Interviewer: What is the target, and where does the antibody sit?

Designer: It is an endonuclease domain-containing protein from Flaviaesturariibacter amylovorans, possibly just one domain of it. The site is mostly helical, with a short stretch of loop. All structures and outcomes here are computed, not measured.

Interviewer: The target sequence is: MEQNLEFYHYQQALSGNYAVLKQYAQRMRAAPTPAEALLWGYLRGSRQQGLHFRRQHVMYGYIVDFICLTRWLIVELDGGIHNRPDQQAWDAQRTLKLEAKGYQVLRYPNEAVFAAPWKVTTEIVAAALARPHRPLKGDQP

The starting antibody Fv is: VH: EVQLQQSGAELVKPGASVKLSCTASGFNFRIFFMHWVKQRPEQGLEWIGRILPIVGLTKYDPKFQGKATITADTSSNSAYLQLSSLTSEDTAVYYCSRSGFSGFALYWGQGTLVTVSA VL: DIQMTQSPSSLSASLGGKVTITCKASQDISNDLAWYQHKPGKGPRLLIHYASRLQPGIPSRFSGSGSGRDYSFSISNLEPEDIATYYCLQNYDGSTFGGGTKLEIK

Modelled complex:
């Protein structure tokens, strides 16, 4: 209950304010979690078959962990070993909203990234390459 | 360029312990697995274990549980292998290695000879 | 733990010939397998990863195949520098080397 309320206050404080969200995203990029740093090491610099990923990207009032914009793919790392029901509900609603915008959302627990980041990366690349290519300029679908 | 510099040869007595080092440069030490491998001419190569420095997560071959302890120090970009209760079976060359993006050991140090002799 | 059975333990072959080495895993390892060349006084050299993918800079006369539990490695057009011991390595759960194959060229 209280942690869910803290999460709501965080989202409410950042919702509708791109400048604040962008500042938080910059701080998160400067101080990544260990799992974020590890996965970013595999994804950055277009080193996965030329796919370009961004991290801590602000979109639709959210900050997403990783995104390949040209392939409509979002990747989220779930912190913490214990997912609470309220956190799971919020994550599910967030996923539905992002999917309604045309994105596929993949989720990985931190433990999977630590155990075999090359396997996680292989799955991410396969999912990205299965997605339709997004025009770099012009209207979104 | 990726470089792995291992500590020098060791001559040690049975029952003692030894700690070998592997100092890394040319890459982000925190995010790559560091492996230790034992090489004896007649027994071939044996994987001892690995460490992921960013979180200190280790995994060992069961044969080396209780024999080997792998640690890392991200401030010095160094991985360590400690071998305890040494016997003649521990006489070998020990390699450190960094994984590639495939997860397989790709870059190797020069090896450290450990000789256990009474 | 996963055991790797490598065959044969030694081989002798002629220059320009072809040899094949096999590794069998105690369980399905989903192609998470590599082949290494090891020469005395040097660290092992990664030749092939993910069962069949040639490492950059490795000649195409080296090849790998297989899936599940059963994997093969071949060297064609044998050259004198191919004298070495060859190992498979699984990376599916921890890592395990095969017993090795000592290659001699007669």
């Amino acid at each position: 209950m209280e942690q869910n309320l803290e999460f709501y206050h965080y989202q409410q404080a950042l919702s509708g304010n791109y400048a604040v969200l962008k500042q938080y995203a910059q701080r998160m990029r400067a101080a990544p979690t260990p799992a974020e740093a590890l996965l970013w090491g595999y994804l950055r610099g277009s080193r996965q078959q030329g796919l370009h990923f961004r991290r801590q990207h602000v979109m639709y009032g959210y900050i997403v962990d990783f995104i390949c914009l040209t392939r409509w793919l979002i990747v989220e790392l779930d912190g913490g070993i214990h997912n609470r029901p309220d956190q799971q509900a919020w994550d599910a609603q967030r996923t539905l909203k992002l999917e309604a915008k045309g994105y596929q959302v993949l989720r990985y627990p931190n433990e999977a990234v630590f155990a075999a980041p090359w396997k996680v990366t292989t799955e991410i690349v396969a999912a990205a390459l299965a997605r339709p290519h997004r025009p770099l300029k012009g209207d979104q679908p | 360029e990726v470089q792995l510099q291992q500590s020098g040869a060791e001559l040690v007595k049975p029952g003692a312990s030894v700690k070998l080092s592997c100092t890394a440069s040319g890459f982000n030490f925190r995010i790559f697995f560091m492996h230790w491998v034992k090489q004896r001419p007649e027994q071939g190569l044996e994987w001892i274990g690995r460490i992921l420095p960013i979180v200190g997560l280790t995994k060992y071959d069961p044969k080396f549980q209780g024999k080997a302890t792998i640690t890392a120090d991200t401030s010095s970009n160094s991985a360590y292998l400690q071998l305890s209760s040494l016997t003649s079976e521990d006489t070998a060359v020990y390699y450190c290695s960094r994984s590639g993006f495939s997860g397989f050991a790709l870059y190797w140090g020069q090896g450290t000879l450990v000789t256990v002799s009474a | 733990d996963i055991q790797m059975t490598q065959s044969p333990s030694s081989l002798s072959a002629s220059l320009g010939g072809k040899v094949t080495i096999t590794c069998k895993a105690s369980q399905d390892i989903s192609n998470d397998l590599a082949w290494y060349q090891h020469k005395p006084g040097k660290g092992p050299r990664l030749l092939i990863h993910y069962a069949s993918r040639l490492q950059p800079g490795i000649p195409s006369r080296f090849s790998g195949s297989g899936s599940g539990r059963d994997y093969s490695f071949s060297i064609s057009n044998l050259e004198p520098e191919d004298i070495a011991t060859y190992y498979c390595l699984q990376n599916y759960d921890g890592s395990t080397f095969g017993g090795g194959t000592k290659l001699e060229i007669k």

Numbering runs sequentially along each chain, and antibody residues are marked VH or VL. What happens with VH V55I and VL Y92R?

Designer: VH V55 rests against target P34 and F114, and VL Y92 forms a backbone hydrogen bond with target K119. The pair is predicted to boost binding and becomes the working design. VH I55 keeps both neighbors, perhaps filling the space better, while VL R92 puts a positive charge near K119, normally unfavorable. Neither mutation can be credited alone.

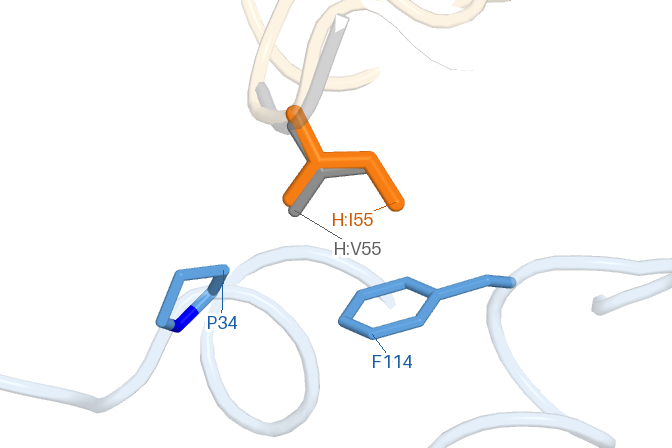
VH V55I beside target P34 and F114, with the old side chain gray, the new one orange and target residues blue. Throughout, dashed lines are the polar contacts of just the one model drawn; the text counts only contacts that most of the models share.

Interviewer: What about VL D32W?

Designer: VL D32 forms a salt bridge with target K119. Replacing it is predicted to boost binding, so tryptophan joins the working design. It lies against target W118, K119 and T122, and that broad nonpolar contact probably outweighs the charge pair. Elsewhere, VH R50 gains a hydrogen bond to the target's A115 backbone, and VH I31 loses touch with target G41.

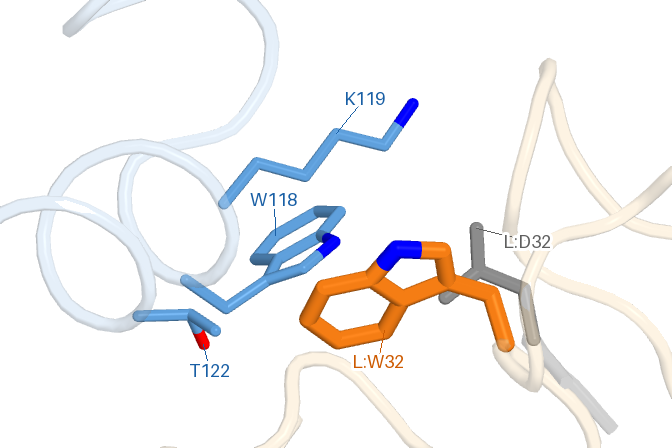
VL D32W with target W118, K119 and T122.

Interviewer: And VH L57F with VH F101D?

Designer: VH L57 contacts target F114, while VH F101 sits against target Y42 and R47. This variant is predicted to diminish binding sharply and is set aside. VH F57 still meets F114, but VH D101 only grazes the target. Lost ring contact is the likelier cause, despite aspartate's potential to pair with arginine.

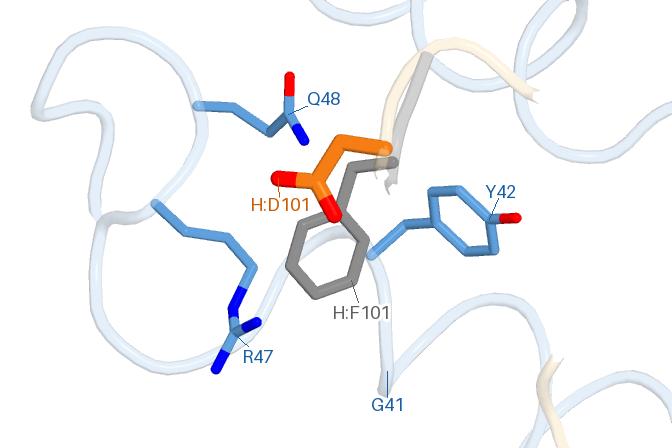
VH F101D with target G41, Y42, R47 and Q48.

Interviewer: How do VH F33H, VL N31D and VL N91I fare together?

Designer: VH F33 lies against target P117 and W118, VL N31 has no lasting contact, and VL N91 skims target W118 and K119. The trio is predicted to boost binding, and all three enter the working design. VH H33 keeps its ring contacts and adds a hydrogen bond to the target's F114 backbone. VL I91 settles against W118, VL D31 stays uninvolved, and VH I31 regains target G41. The new bond and the added packing could both contribute.

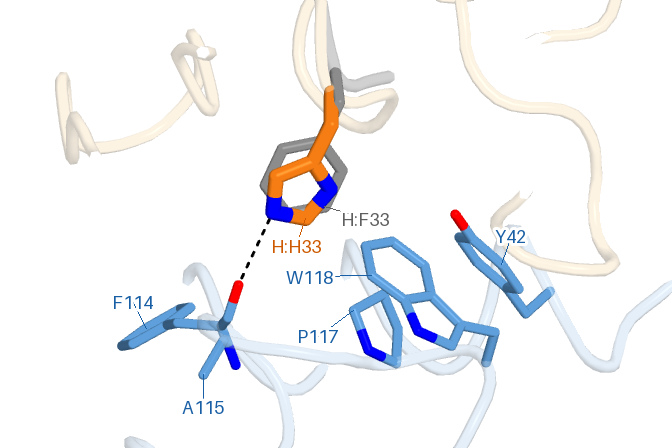
VH F33H with target Y42, F114, A115, P117 and W118.

Interviewer: Take VH F32L with VH I54F.

Designer: VH F32 touches target Y42, and VH I54 touches target P34. The changes are predicted to diminish binding greatly, so neither stays. VH L32 retains Y42 and VH F54 reaches both P34 and target L38. However, VH H33 loses its hydrogen bond, VH L52 loses target F114, and VH I55 loses P34. The bulkier ring may displace its neighbors, though its effect isn't isolated.

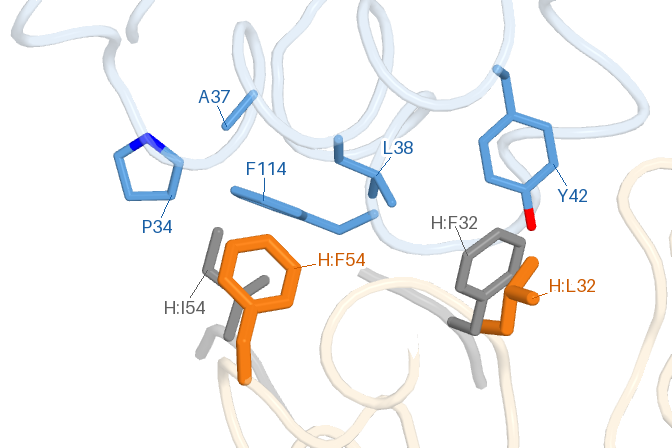
VH I54F and VH F32L with target P34, A37, L38, Y42 and F114.

Interviewer: What of VH R50K, I55R and S102T?

Designer: VH R50 bonds to the target's A115 backbone, VH I55 contacts target P34 and F114, and VH S102 brushes target W118. This combination is predicted to diminish binding severely, and the working design stands. The antibody shifts, VH K50 loses the hydrogen bond, VH R55 keeps only F114, and VH T102 remains marginal. Both the lost bond and a charge on a nonpolar patch could hurt.

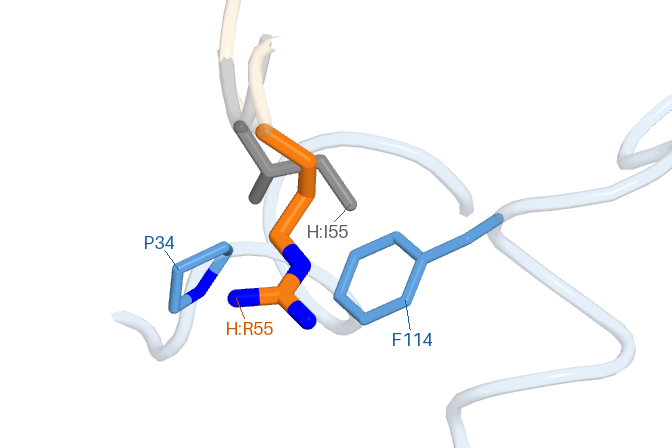
VH I55R with target P34 and F114.

Interviewer: Suppose we pair VH I31H with VH S102G.

Designer: VH I31 nestles against target L38 and G41, while VH S102 hardly reaches target W118. The pair is predicted to diminish binding substantially and is dropped. VH H31 contacts target A37 instead, and VH G102 stays peripheral. Histidine may suit the nonpolar helix face poorly, or glycine may loosen CDR-H3.

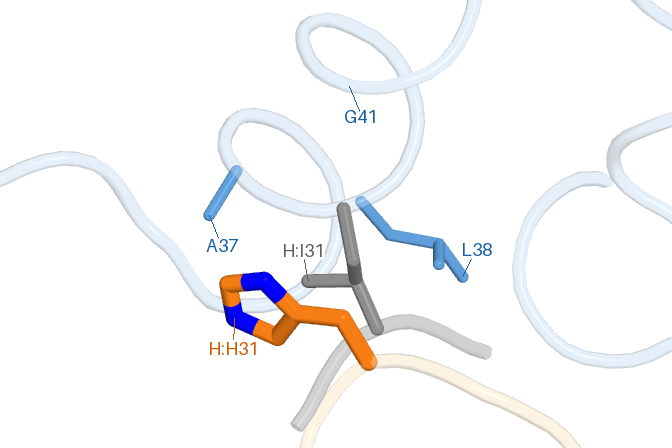
VH I31H with target A37, L38 and G41.

Interviewer: How about VH F101Q and VH G103W?

Designer: VH F101 covers target Y42 and R47, and VH G103 makes slight contact with target W118. Together the mutations are predicted to diminish binding drastically, so neither is kept. No reliable pose emerges, which leaves no contacts to explain the result.

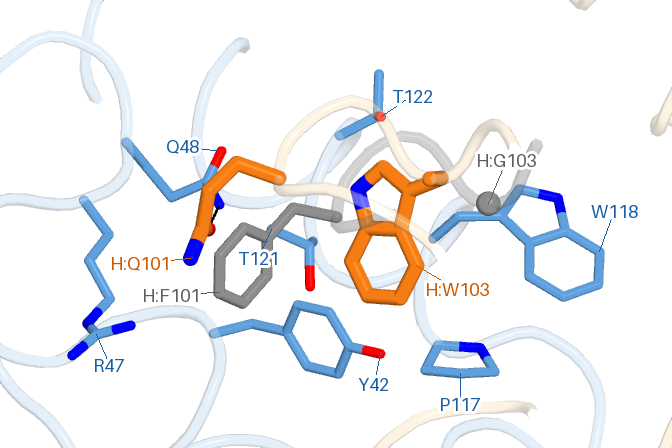
VH F101Q and VH G103W with target Y42, R47, Q48, P117, W118, T121 and T122.

Interviewer: Does VH L106D change anything?

Designer: VH L106 has no consistent contact with the target. Binding is predicted to stay about level, and the working design keeps leucine. Aspartate makes no stable contact either, which probably explains the indifference.

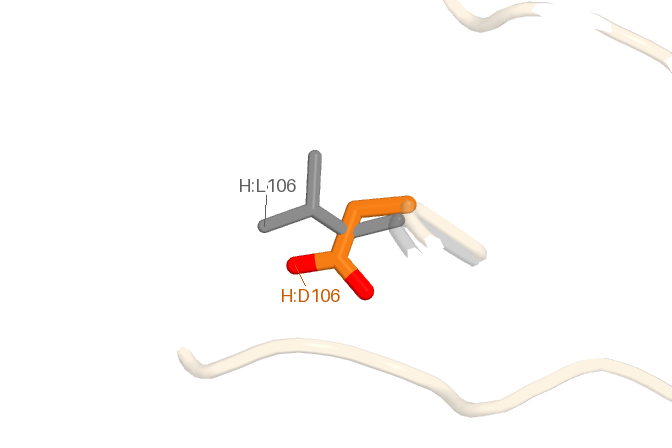
VH L106D, with no target residue near enough to draw.

Interviewer: And VH F101M with VL R92S?

Designer: VH F101 leans on target Y42 and R47. VL R92 now has a backbone hydrogen bond with target K119, despite their like charges. The variant is predicted to leave binding essentially unchanged and isn't adopted. VH M101 holds both contacts, suggesting that a long nonpolar chain can replace the ring. VL S92 preserves the bond without the charge, though a gain and a loss could be canceling.

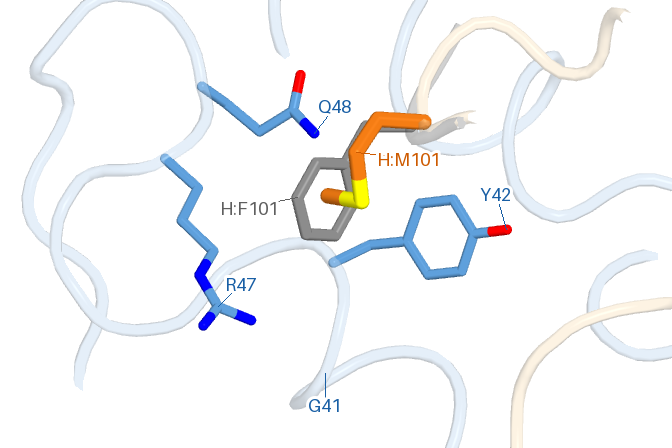
VH F101M with target G41, Y42, R47 and Q48.

Interviewer: What does VH F101A do?

Designer: It removes the ring that meets target Y42 and R47. That alone is predicted to diminish binding steeply, so phenylalanine stays. Alanine scarcely reaches target Y42 and W118, implying that this position needs a sizable side chain to span the gap.

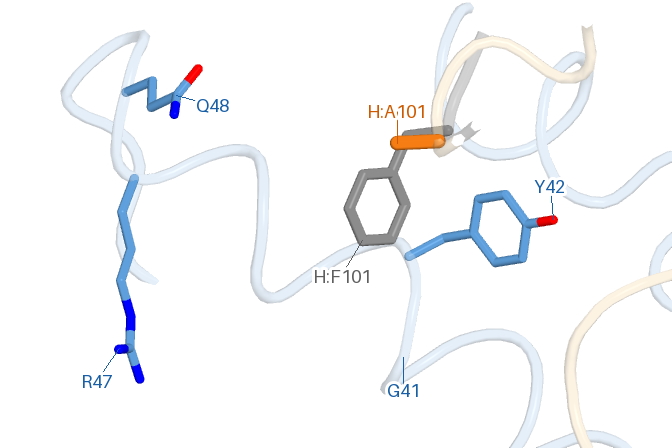
VH F101A with target G41, Y42, R47 and Q48.

Interviewer: Consider VH L52N and VH L57Q.

Designer: Both leucines touch target F114, and VH L52 also meets target L38. The swap is predicted to diminish binding heavily and goes no further. VH N52 hydrogen-bonds to the F114 backbone, but VH Q57 only skirts F114 and target A115. Although VH I54 picks up L38 and F114, VH H33 loses target P117 and VH I55 loses target P34. One polar bond apparently cannot repay the lost hydrophobic cover.

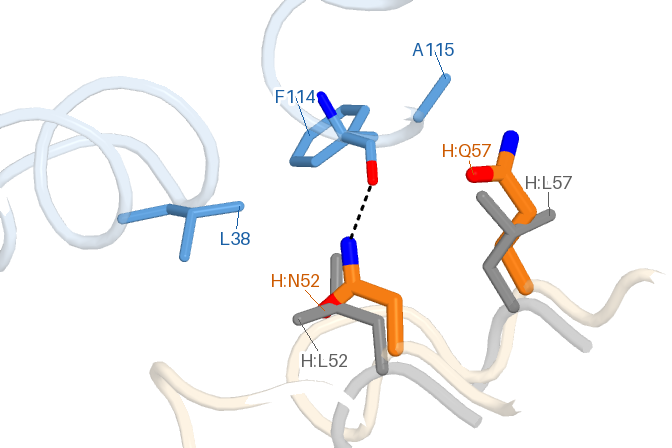
VH L52N and VH L57Q with target L38, F114 and A115.

Interviewer: Where does VH G103Y lead?

Designer: VH G103 just brushes target W118. Tyrosine is predicted to diminish binding by a wide margin, so glycine remains. The new ring contacts target Y42, P117, W118 and T121, with hydrogen bonds to T121 and the P117 backbone. Yet VH H33 and R50 lose their bonds to the target backbone, and VH L52 leaves target F114. The added bulk seems to pry the established interface apart, outweighing the new contacts.

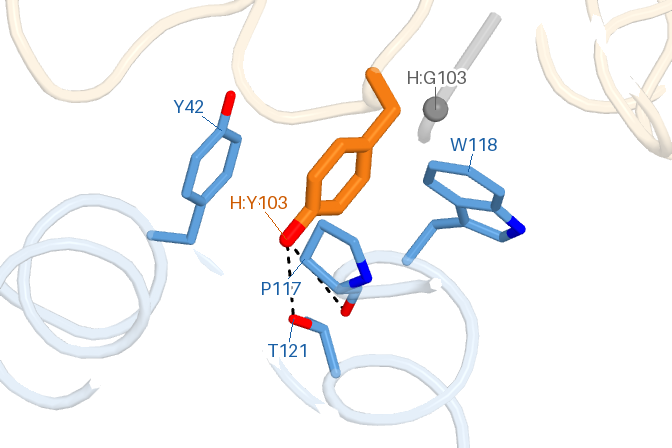
VH G103Y with target Y42, P117, W118 and T121.

Interviewer: And VH G103R?

Designer: It replaces the same glycine beside target W118. Arginine is also predicted to diminish binding greatly and is discarded. The pose is too uncertain to read contacts from, but tryptophan, tyrosine and arginine all fit the idea that large side chains lack room here.

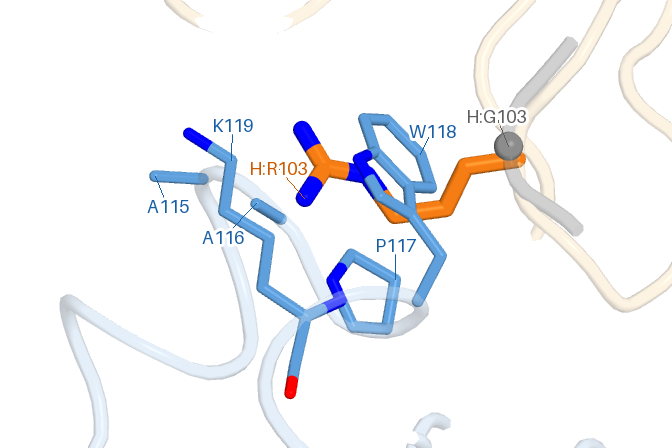
VH G103R laid onto the earlier design's pose, with target A115, A116, P117, W118 and K119.

Interviewer: What about VH F32M?

Designer: VH F32 rests on target Y42. Predicted binding hardly moves, and the working design is unchanged. Methionine keeps that contact, while VH R50 gains packing against target W118 and VH I31 loses target G41. An aromatic ring appears optional here.

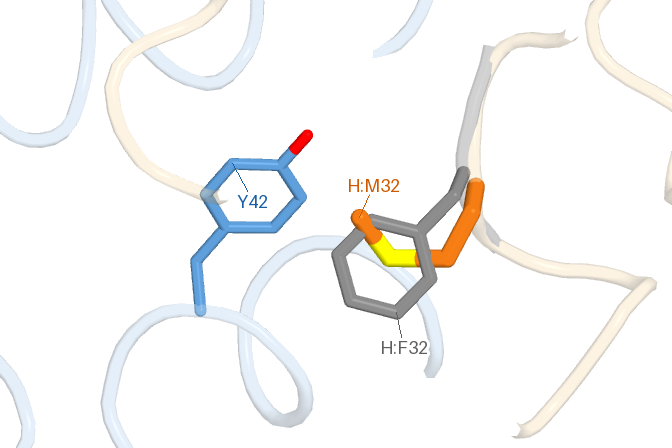
VH F32M with target Y42.

Interviewer: And VH I54Y with VH F101V?

Designer: VH I54 meets target P34, and VH F101 spans target Y42 and R47. This variant is predicted to diminish binding and isn't carried forward. VH Y54 keeps P34, but VH V101 reaches only Y42, and VH I31 loses target G41. Valine may be too short, though tyrosine could share the blame.

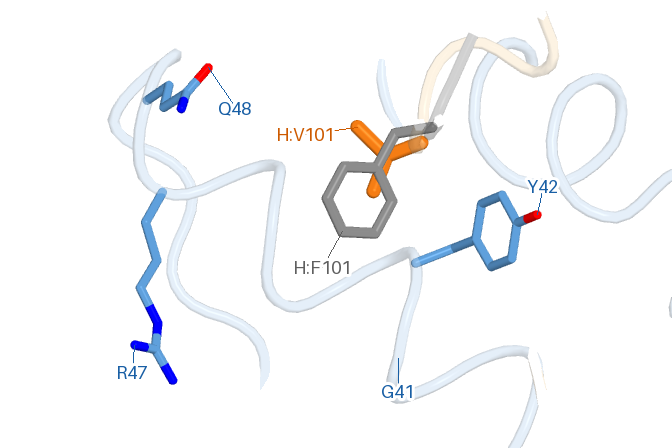
VH F101V with target G41, Y42, R47 and Q48.

Interviewer: Which design comes out best overall?

Designer: The one carrying VH F33H and V55I with VL N31D, D32W, N91I and Y92R. It is predicted to bind far better than the start, with a confidently modelled interface. Its sequence is: VH: EVQLQQSGAELVKPGASVKLSCTASGFNFRIFHMHWVKQRPEQGLEWIGRILPIIGLTKYDPKFQGKATITADTSSNSAYLQLSSLTSEDTAVYYCSRSGFSGFALYWGQGTLVTVSA VL: DIQMTQSPSSLSASLGGKVTITCKASQDISDWLAWYQHKPGKGPRLLIHYASRLQPGIPSRFSGSGSGRDYSFSISNLEPEDIATYYCLQIRDGSTFGGGTKLEIK

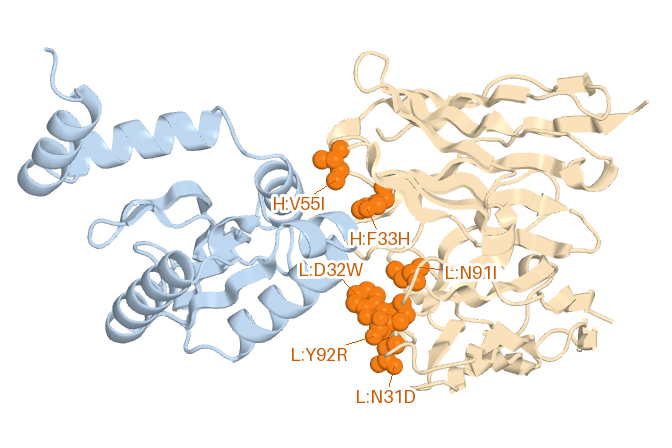
The whole final complex, with the target pale blue, the binder pale orange and side chains that differ from the start as orange spheres.

Interviewer: So what does this target want from a binder?

Designer: The predictions favor nonpolar cover over target P34, L38 and F114, supplied by isoleucine at VH 31, 54 and 55 and leucine at VH 52 and 57. Around target W118, they favor tryptophan at VL 32, even at the cost of a salt bridge, and isoleucine at VL 91. Histidine at VH 33 and arginine at VH 50 add hydrogen bonds to the target's F114 and A115 backbone. Target Y42 and R47 call for a large nonpolar residue at VH 101, and VH 32 also covers Y42. Phenylalanine or methionine appears to serve at either position.

The predictions argue against short or polar residues at VH 101 and against bulk in place of VH G103. Polar replacements on the hydrophobic patch and aromatic rings at VH 54 also look unfavorable, although those appear only alongside other mutations.